The starting design is a 73-residue minibinder modelled against a CYTH-like domain-containing protein from Hexamita inflata. Its first strand pairs with a target strand, its first helix lies across the target's sheet, and the following loop and helix reach a patch of charged residues.

Target sequence: MEQEIKITINSVEQFNKFINHFEQIPEPEVQTNTYLKNEYLTENKIALRIRDSNNELILTTKQKSKHVNGYFVCEETNTPIERVSVEEFIKNNDNENYKNLEVYAIIKTKRHHRDLNQFHLECDDVVVEHPQHISFCEIECETTDPETCKEQLLQLFAQLEITDFEYSKTTKLGRAMNK

Starting binder: MKITITKEVTGPGIPDGLPSSYTYEVEVDDVELTDELIYLIALIMLDIDDDKPVSVQEELLKNFIEKYVKENQ

The two are predicted to dock like this:
């Protein structure tokens, strides 16, 4: 059905050349994901994240509720919260389970939208600020015709002399944590 | 082996007409589902955009699990 083309461009200069090639350049969307942990959350296998996007802060938890023979259930809860800094959230929350929270990862994404013919591209400028400072650029496209999308991307890359790229299969957090 | 993951979503803002439960089926080589791996799967599922097609979400999960097994088991 739909598949994803995901390409990492390893040079910020080449990424910027790519996204600036287009005539229509809408404003990018900005998102910051802060992953938090403490002893309680780790022991209970609860993932906790604050996402800042679209002028909203969303607190998300995800945890396993059931596991039998390769079948498991993950419960996800999404809660809008009042605008606060992450530091203030850590210091001032009243939830007993959130005592001594520490930042586990910070991933900032600036997402540029581009249309390459019939393909909608999400072109991400990603900065991981924690646990270590790394950056990378990704182009993502979900499509029912991945072979044509790939061909058109490679053709444009060749035209723009974009050479420092590779296909990627990992998520942004997966990438941040494997280093 | 087949790993079946059901995501149950709660909280305000669940869109009308969409299910609050999503099921992902991932076929991988035999893997030990340790507490660590289960926790990491939960973390990765937070990172996967919920609005991506189910098939894309399954592929991302499969790729993560296979990489983890290759590097850690």
């Amino acid at each position: 059905m739909e598949q994803e083309i995901k390409i990492t461009i390893n040079s910020v200069e080449q990424f910027n050349k790519f996204i600036n090639h287009f005539e229509q350049i809408p404003e990018p969307e900005v998102q910051t994901n802060t992953y938090l942990k403490n002893e309680y959350l780790t022991e209970n296998k609860i993932a906790l994240r604050i996402r800042d996007s679209n002028n909203e802060l969303i607190l998300t938890t995800k945890q396993k509720s059931k596991h039998v023979n390769g079948y498991f259930v993950c419960e996800e809860t999404n809660t809008p919260i009042e605008r606060v800094s992450v530091e203030e959230f850590i210091k001032n929350n009243d939830n007993e389970n959130y005592k001594n929270l520490e930042v586990y990862a910070i991933i900032k994404t600036k997402r540029h939208h581009r249309d390459l013919n019939q393909f909608h591209l999400e072109c991400d400028d990603v900065v991981v600020e924690h646990p270590q400072h790394i950056s990378f650029c990704e182009i993502e496209c979900e499509t029912t015709d991945p072979e044509t999308c790939k061909e058109q991307l490679l053709q444009l890359f060749a035209q723009l002399e974009i050479t420092d790229f590779e296909y990627s299969k990992t998520t942004k957090l997966g990438r941040a944590m494997n280093k | 082996m087949k790993i079946t993951i059901t995501k149950e979503v709660t909280g305000p803002g669940i869109p009308d007409g969409l299910p609050s439960s999503y099921t992902y089926e991932v076929e991988v080589d035999d893997v030990e589902l340790t507490d660590e791996l289960i926790y990491l799967i939960a973390l990765i599922m937070l990172d996967i955009d919920d609005d991506k097609p189910v098939s894309v979400q399954e592929e991302l999960l499969k790729n993560f699990i296979e990489k983890y097994v290759k590097e850690n088991q």

Nothing here is measured: all structures and binding effects are computational predictions. Each design mutates the parent, meaning the best binder so far.

Is D47N a good idea or a bad idea for binding? A bad idea; predicted binding drops sharply. In the first helix, binder D47 hydrogen-bonds to target T171 and the backbone of K172 and L173, whereas the mutant cannot be placed reliably. Backbone NH groups suit a carboxylate, and a neutral amide is probably a poor substitute.

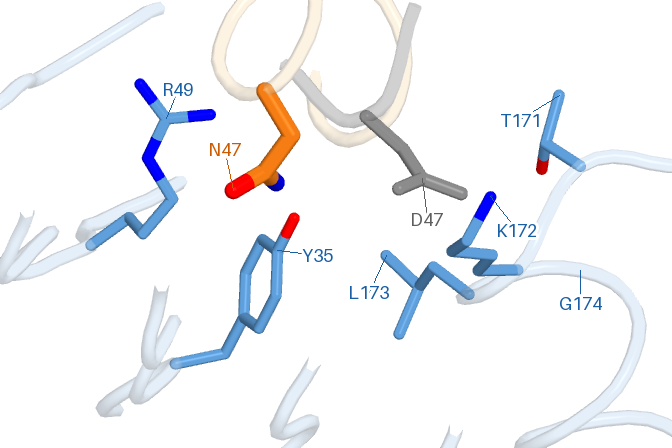
D47N laid onto the parent's pose near target T171, K172 and L173, with the old side chain gray, the new one orange and target residues blue. Throughout, dashed lines are the polar contacts of just the one model drawn; the description keeps to bonds found in a majority of the models.

If the D50Y design were built, would it beat the parent? Probably not; it is predicted to fall short. Binder D50, in the loop between the helices, sits near the like-charged target E76. Tyrosine removes that apparent repulsion, yet the pose becomes uncertain, so the contacts do not explain the loss.

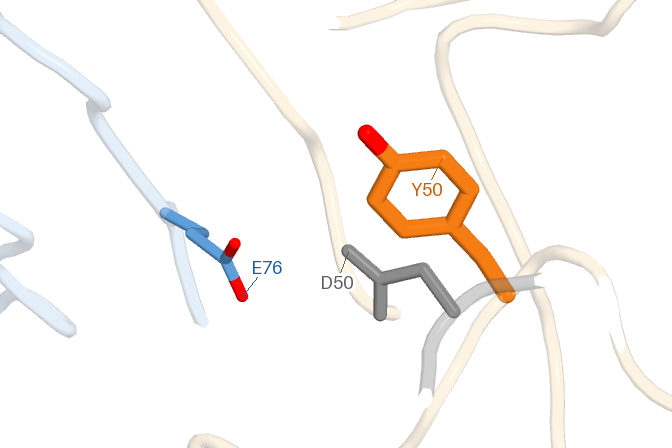
D50Y beside target E76.

Would one expect D50K with K67H to bind less well than the parent? Yes, weaker binding is expected. Lysine could in principle attract target E76, and binder K67 in the second helix only grazes target T170. Still, no dependable pose emerges, and neither mutation can be blamed alone.

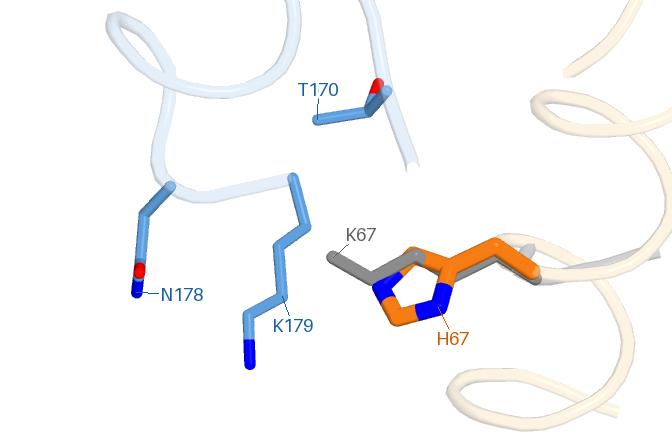
K67H with target T170, N178 and K179.

Is it true that I44P would impair recognition of the target? True, and severely, by prediction. Binder I44 hardly reaches target T171 and G174, but it lies within the first helix. Proline lacks the backbone NH a helix needs, so distortion may be why this design finds no convincing placement.

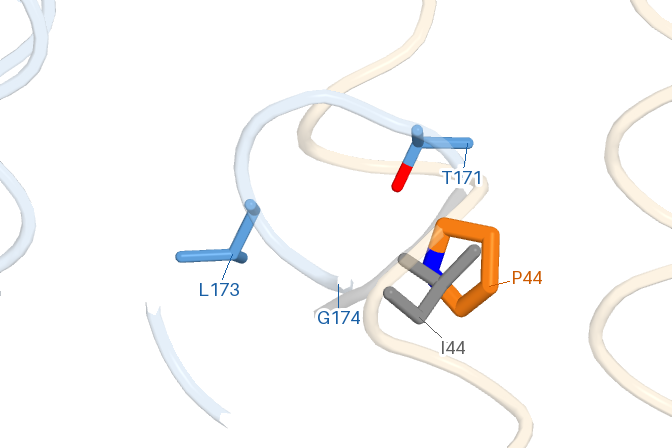
I44P laid onto the parent's pose near target T171, L173 and G174.

What is the net effect of E8D on binding? Essentially none is predicted. This first-strand residue stops packing against target V73 and no longer sits near the like charge of E75, but keeps its backbone hydrogen bonds to target C74 and E76. The strand pairing seems to matter more than side-chain length, and the parent stays.

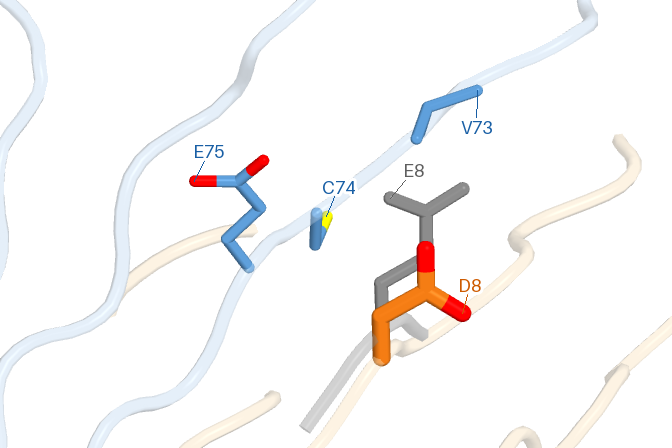
E8D alongside target V73, C74 and E75.

Does N63D push affinity up or down? Up, according to the prediction. In the second helix, both asparagine and aspartate rest against target K169. A negative charge beside that lysine plausibly helps, although no salt bridge is seen. N63D is carried forward.

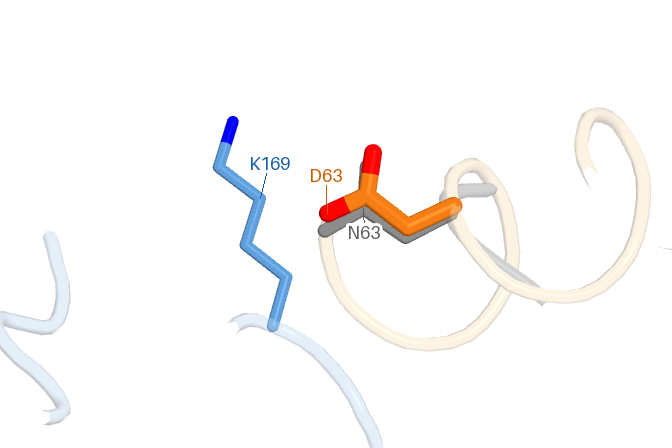
N63D next to target K169.

How about E27R with V56T: good idea or bad? A very good one; predicted affinity rises greatly. In the second strand, binder E27 has no steady partner, while R27 packs against target Y71. In the second helix, T56 keeps valine's contacts with target E4 and E142, loses Q3, and adds a hydrogen bond to E142.

The pose also shifts. The binder's first strand gives up contacts with target G70, Y71 and F72, while binder S20 and Y22 form backbone bonds with target N78 and E76, bringing the second strand into the pairing. The gain cannot be divided between the mutations, and both join the parent.

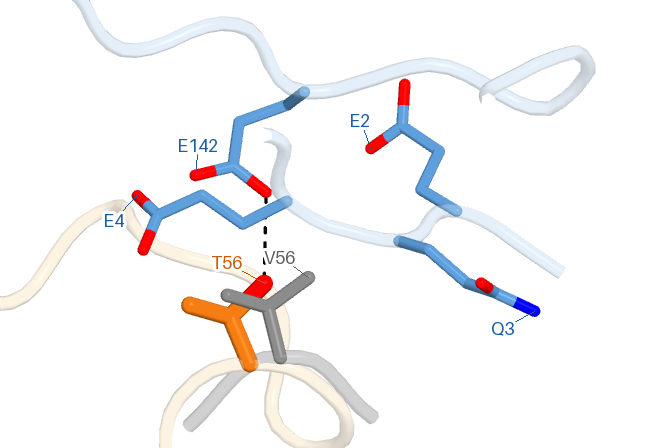
V56T among target E2, Q3, E4 and E142.

Would a design carrying S21N outdo this parent? Most likely, yes; modelled binding improves. At the start of the second strand, serine only brushes target E76 and T77. Asparagine packs against T77 and hydrogen-bonds to the backbone of target N78, while binder P19 settles against target N78 and P80. The longer polar side chain probably bridges the gap better, and S21N is kept.

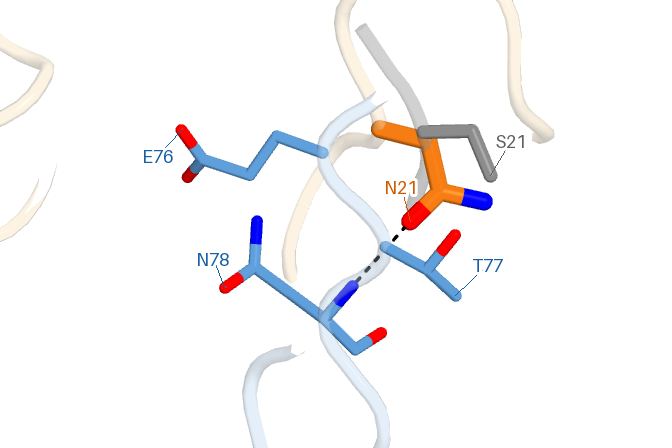
S21N with target E76, T77 and N78.

Should one anticipate weaker binding from V26F? Yes, much weaker binding is predicted. This second-strand position keeps its backbone pairing and packing with target F72, and the ring adds contact with C74. However, binder P19 loses target N78 and P80, suggesting that the extra bulk disturbs how the strand sits.

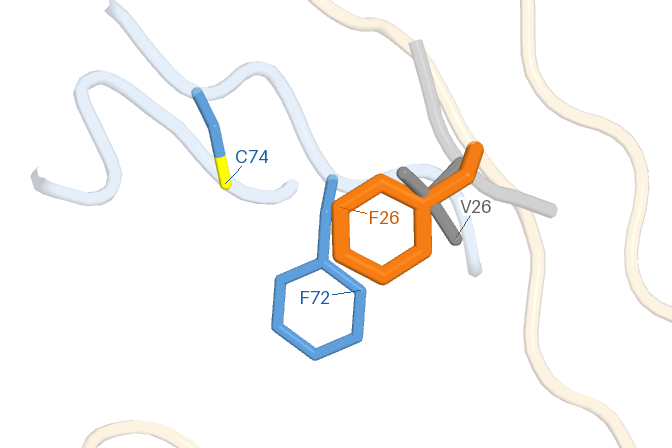
V26F beside target F72 and C74.

L46I would impair recognition: true or false? True, as computed. Binder L46 in the first helix nestles among target Y35, R49, T60, K62 and E76. Isoleucine keeps most of these, trading E76 for A47 and L48, while binder Y39 loses target A47. Branching close to the backbone may fit this site less comfortably.

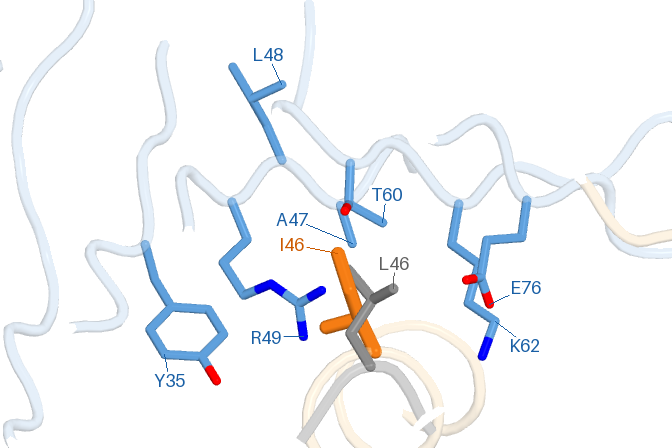
L46I among target Y35, A47, L48, R49, T60, K62 and E76.

On balance, what does I41V do to binding? Predicted binding is about unchanged. Either side chain packs from the first helix onto target F72, so a slightly smaller hydrophobic group appears sufficient. The parent retains isoleucine.

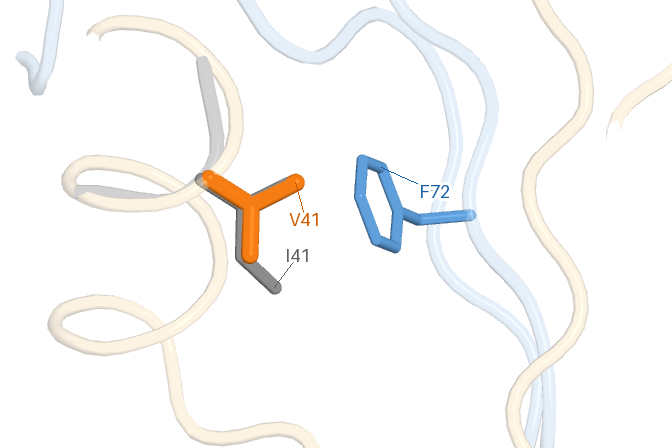
I41V against target F72.

Which way do R27L and D63V together move affinity? Far down, in the prediction. Binder L27 still touches target Y71, and binder V63 still touches target K169, but both positions lose their charge, and binder P19 loses target N78 and P80. Hydrophobic contact alone seems insufficient at one or both sites; this pair cannot tell us which.

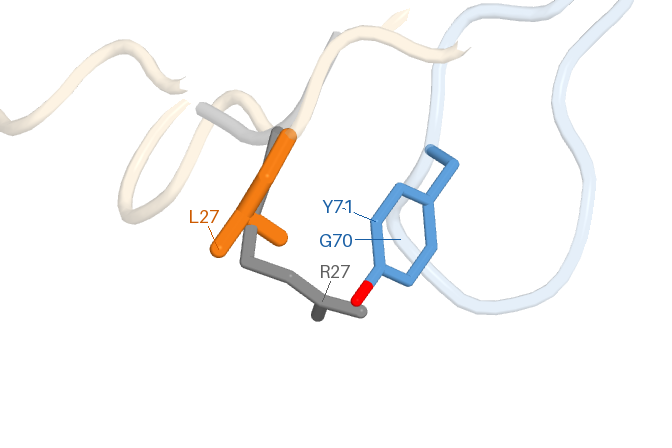
R27L near target G70 and Y71.

Is it a good or a bad idea to combine L46E and L60E? Bad; modelled binding drops. Binder residue 46 loses its packing against target Y35, R49, T60 and E76, though its backbone bond to R49 survives. In the second helix, residue 60 leaves target K169 and T171 for a salt bridge with K6, close to the acidic E4 and E140. Lost packing, charge repulsion or both could be responsible.

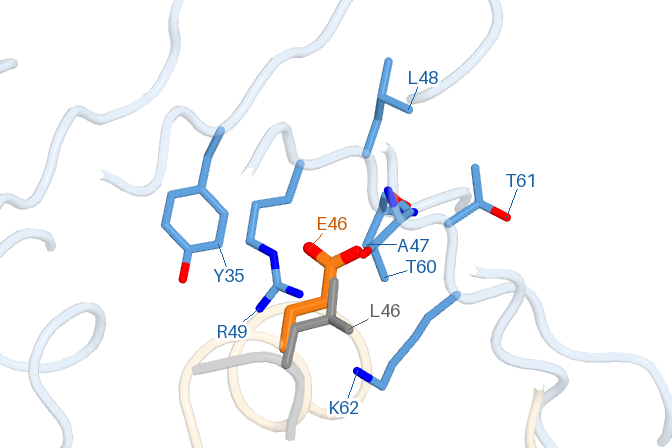
L46E with target Y35, A47, R49, T60 and K62.

Supposing L60A were made, would it beat the parent? Probably not; they are predicted to be even. Leucine packs against target K169 and T171, which alanine scarcely reaches, while binder D47 gains packing with T171. The leucine's bulk appears dispensable, but the mutation is not adopted.

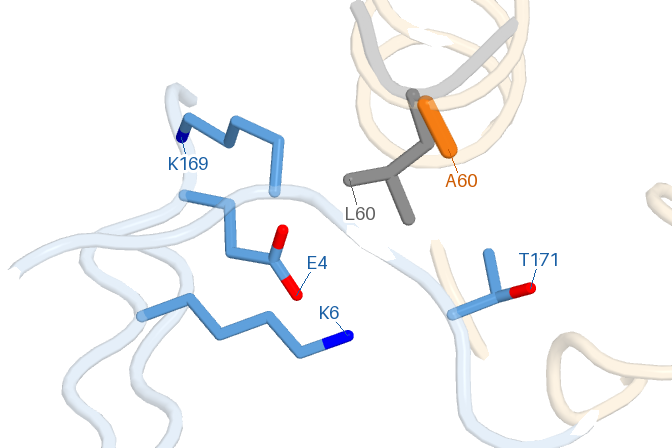
L60A near target E4, K6, K169 and T171.

Would one expect D47Y to bind less well than the parent? Yes, far weaker binding is expected. The aspartate's hydrogen bonds to target T171, K172 and L173 vanish, the pose shifts, and tyrosine instead meets target K64 and E75. Together with D47N, this suggests that the site needs both small size and negative charge.

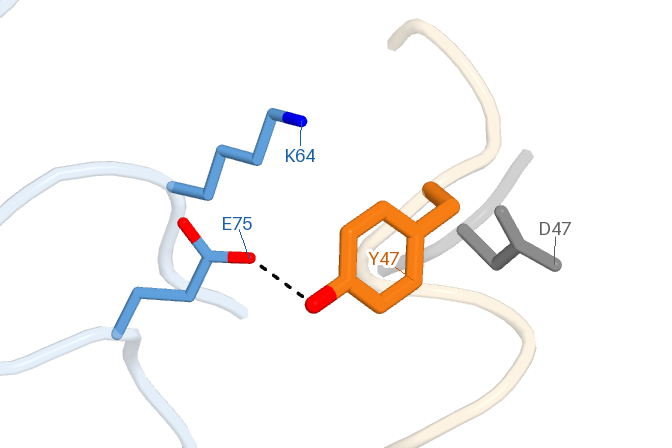
D47Y with target K64 and E75, the parent laid onto the new pose.

Is it fair to say that A42V would impair recognition? No; predicted recognition stays steady. Valine preserves this first-helix position's contact with target K62 and adds C74, while binder L33 loses target F72. There seems to be room for a little more bulk, without reward, so alanine stays.

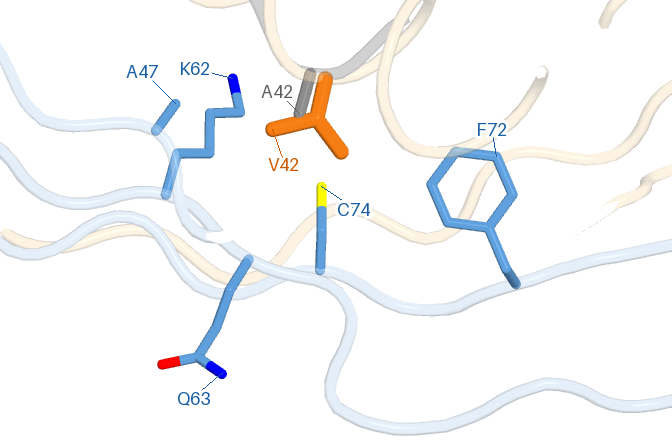
A42V among target A47, K62, F72 and C74.

What is the net result of pairing V28H with D50T? A large predicted loss in binding. In the second strand, histidine keeps valine's backbone bond to target G70 and also packs against it, while binder L33 loses its packing with target G70 and Y71. Threonine removes the like charge near target E76 but makes little contact. Crowding near G70 or a change in the binder's loop could contribute; the two are not separated here.

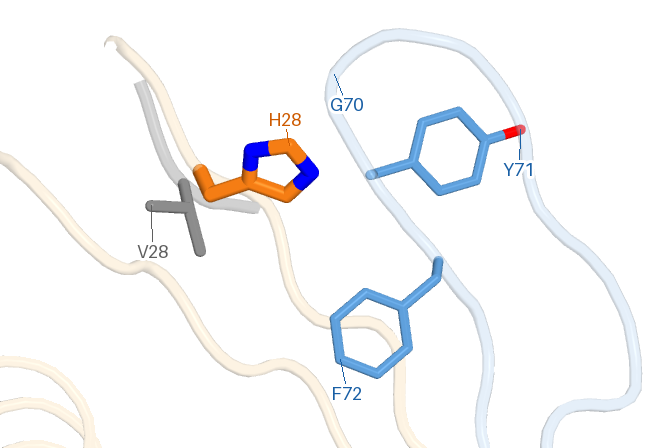
V28H beside target G70, Y71 and F72.

Would you say R27K sends affinity up or down? Down, and steeply, by prediction. Lysine still packs against target Y71, but farther along the strand binder N21 loses its packing with target T77 and its bond to the N78 backbone, bonding to T77 instead. Since the charge is unchanged, arginine's flat guanidinium group may be what suits the aromatic ring. That would also fit the loss in the design containing R27L.

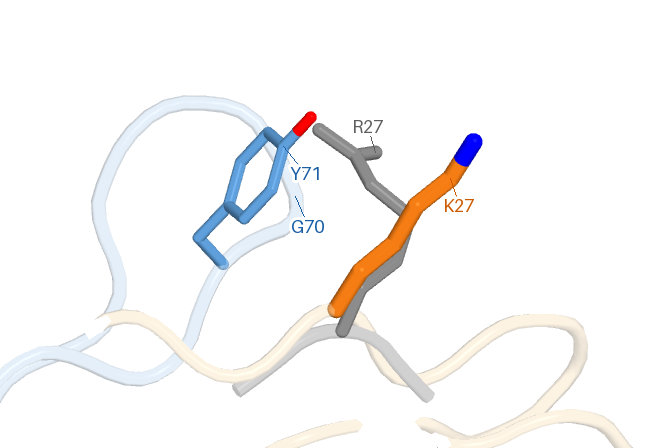
R27K near target G70 and Y71.

The best design overall carries S21N, E27R, V56T and N63D. It is predicted to bind far better than the start, with a confidently modelled interface.

Final binder: MKITITKEVTGPGIPDGLPSNYTYEVRVDDVELTDELIYLIALIMLDIDDDKPVSTQEELLKDFIEKYVKENQ

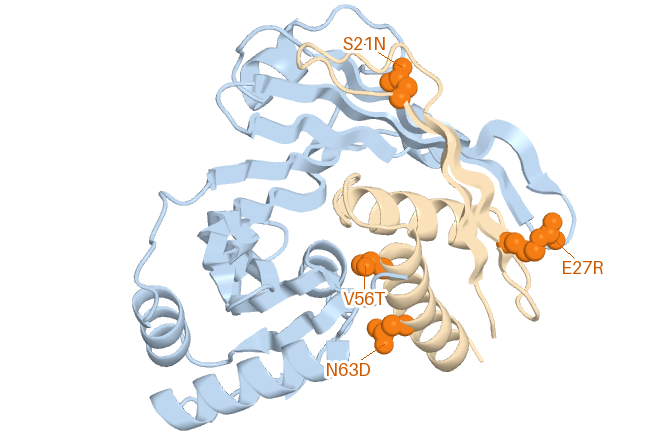
The whole final complex, with the target pale blue, the binder pale orange and the side chains that differ from the start as orange spheres.

For this target, the predictions favor a binder strand that pairs backbone to backbone with the target stretch running from G70 toward N78. Along that binder strand, they prefer asparagine at 21 to reach the target backbone, compact valine at 26 against target F72, and arginine at 27 against target Y71.

In the binder's first helix, they favor aspartate at 47 for target T171, K172 and L173, and leucine at 46 against the target's sheet. In the following loop, binder K52 meets target E4, E122, E140 and E142, though that lysine is never varied, and aspartate remains the best residue tried at 50 despite its acidic neighbor. In the second helix, aspartate is favored at 63 beside target K169. Threonine at 56 offers a hydrogen bond to target E142, but its benefit is seen only together with E27R.

Binder positions 41, 42 and 60 tolerate the hydrophobic size changes tried. The predictions argue against proline within the first helix, a bulky ring at 26, and giving up the carboxylate at 47. They also warn against assuming that a similar side chain will do: lysine for R27, isoleucine for L46 and asparagine for D47 all weaken the binder's predicted hold on the target.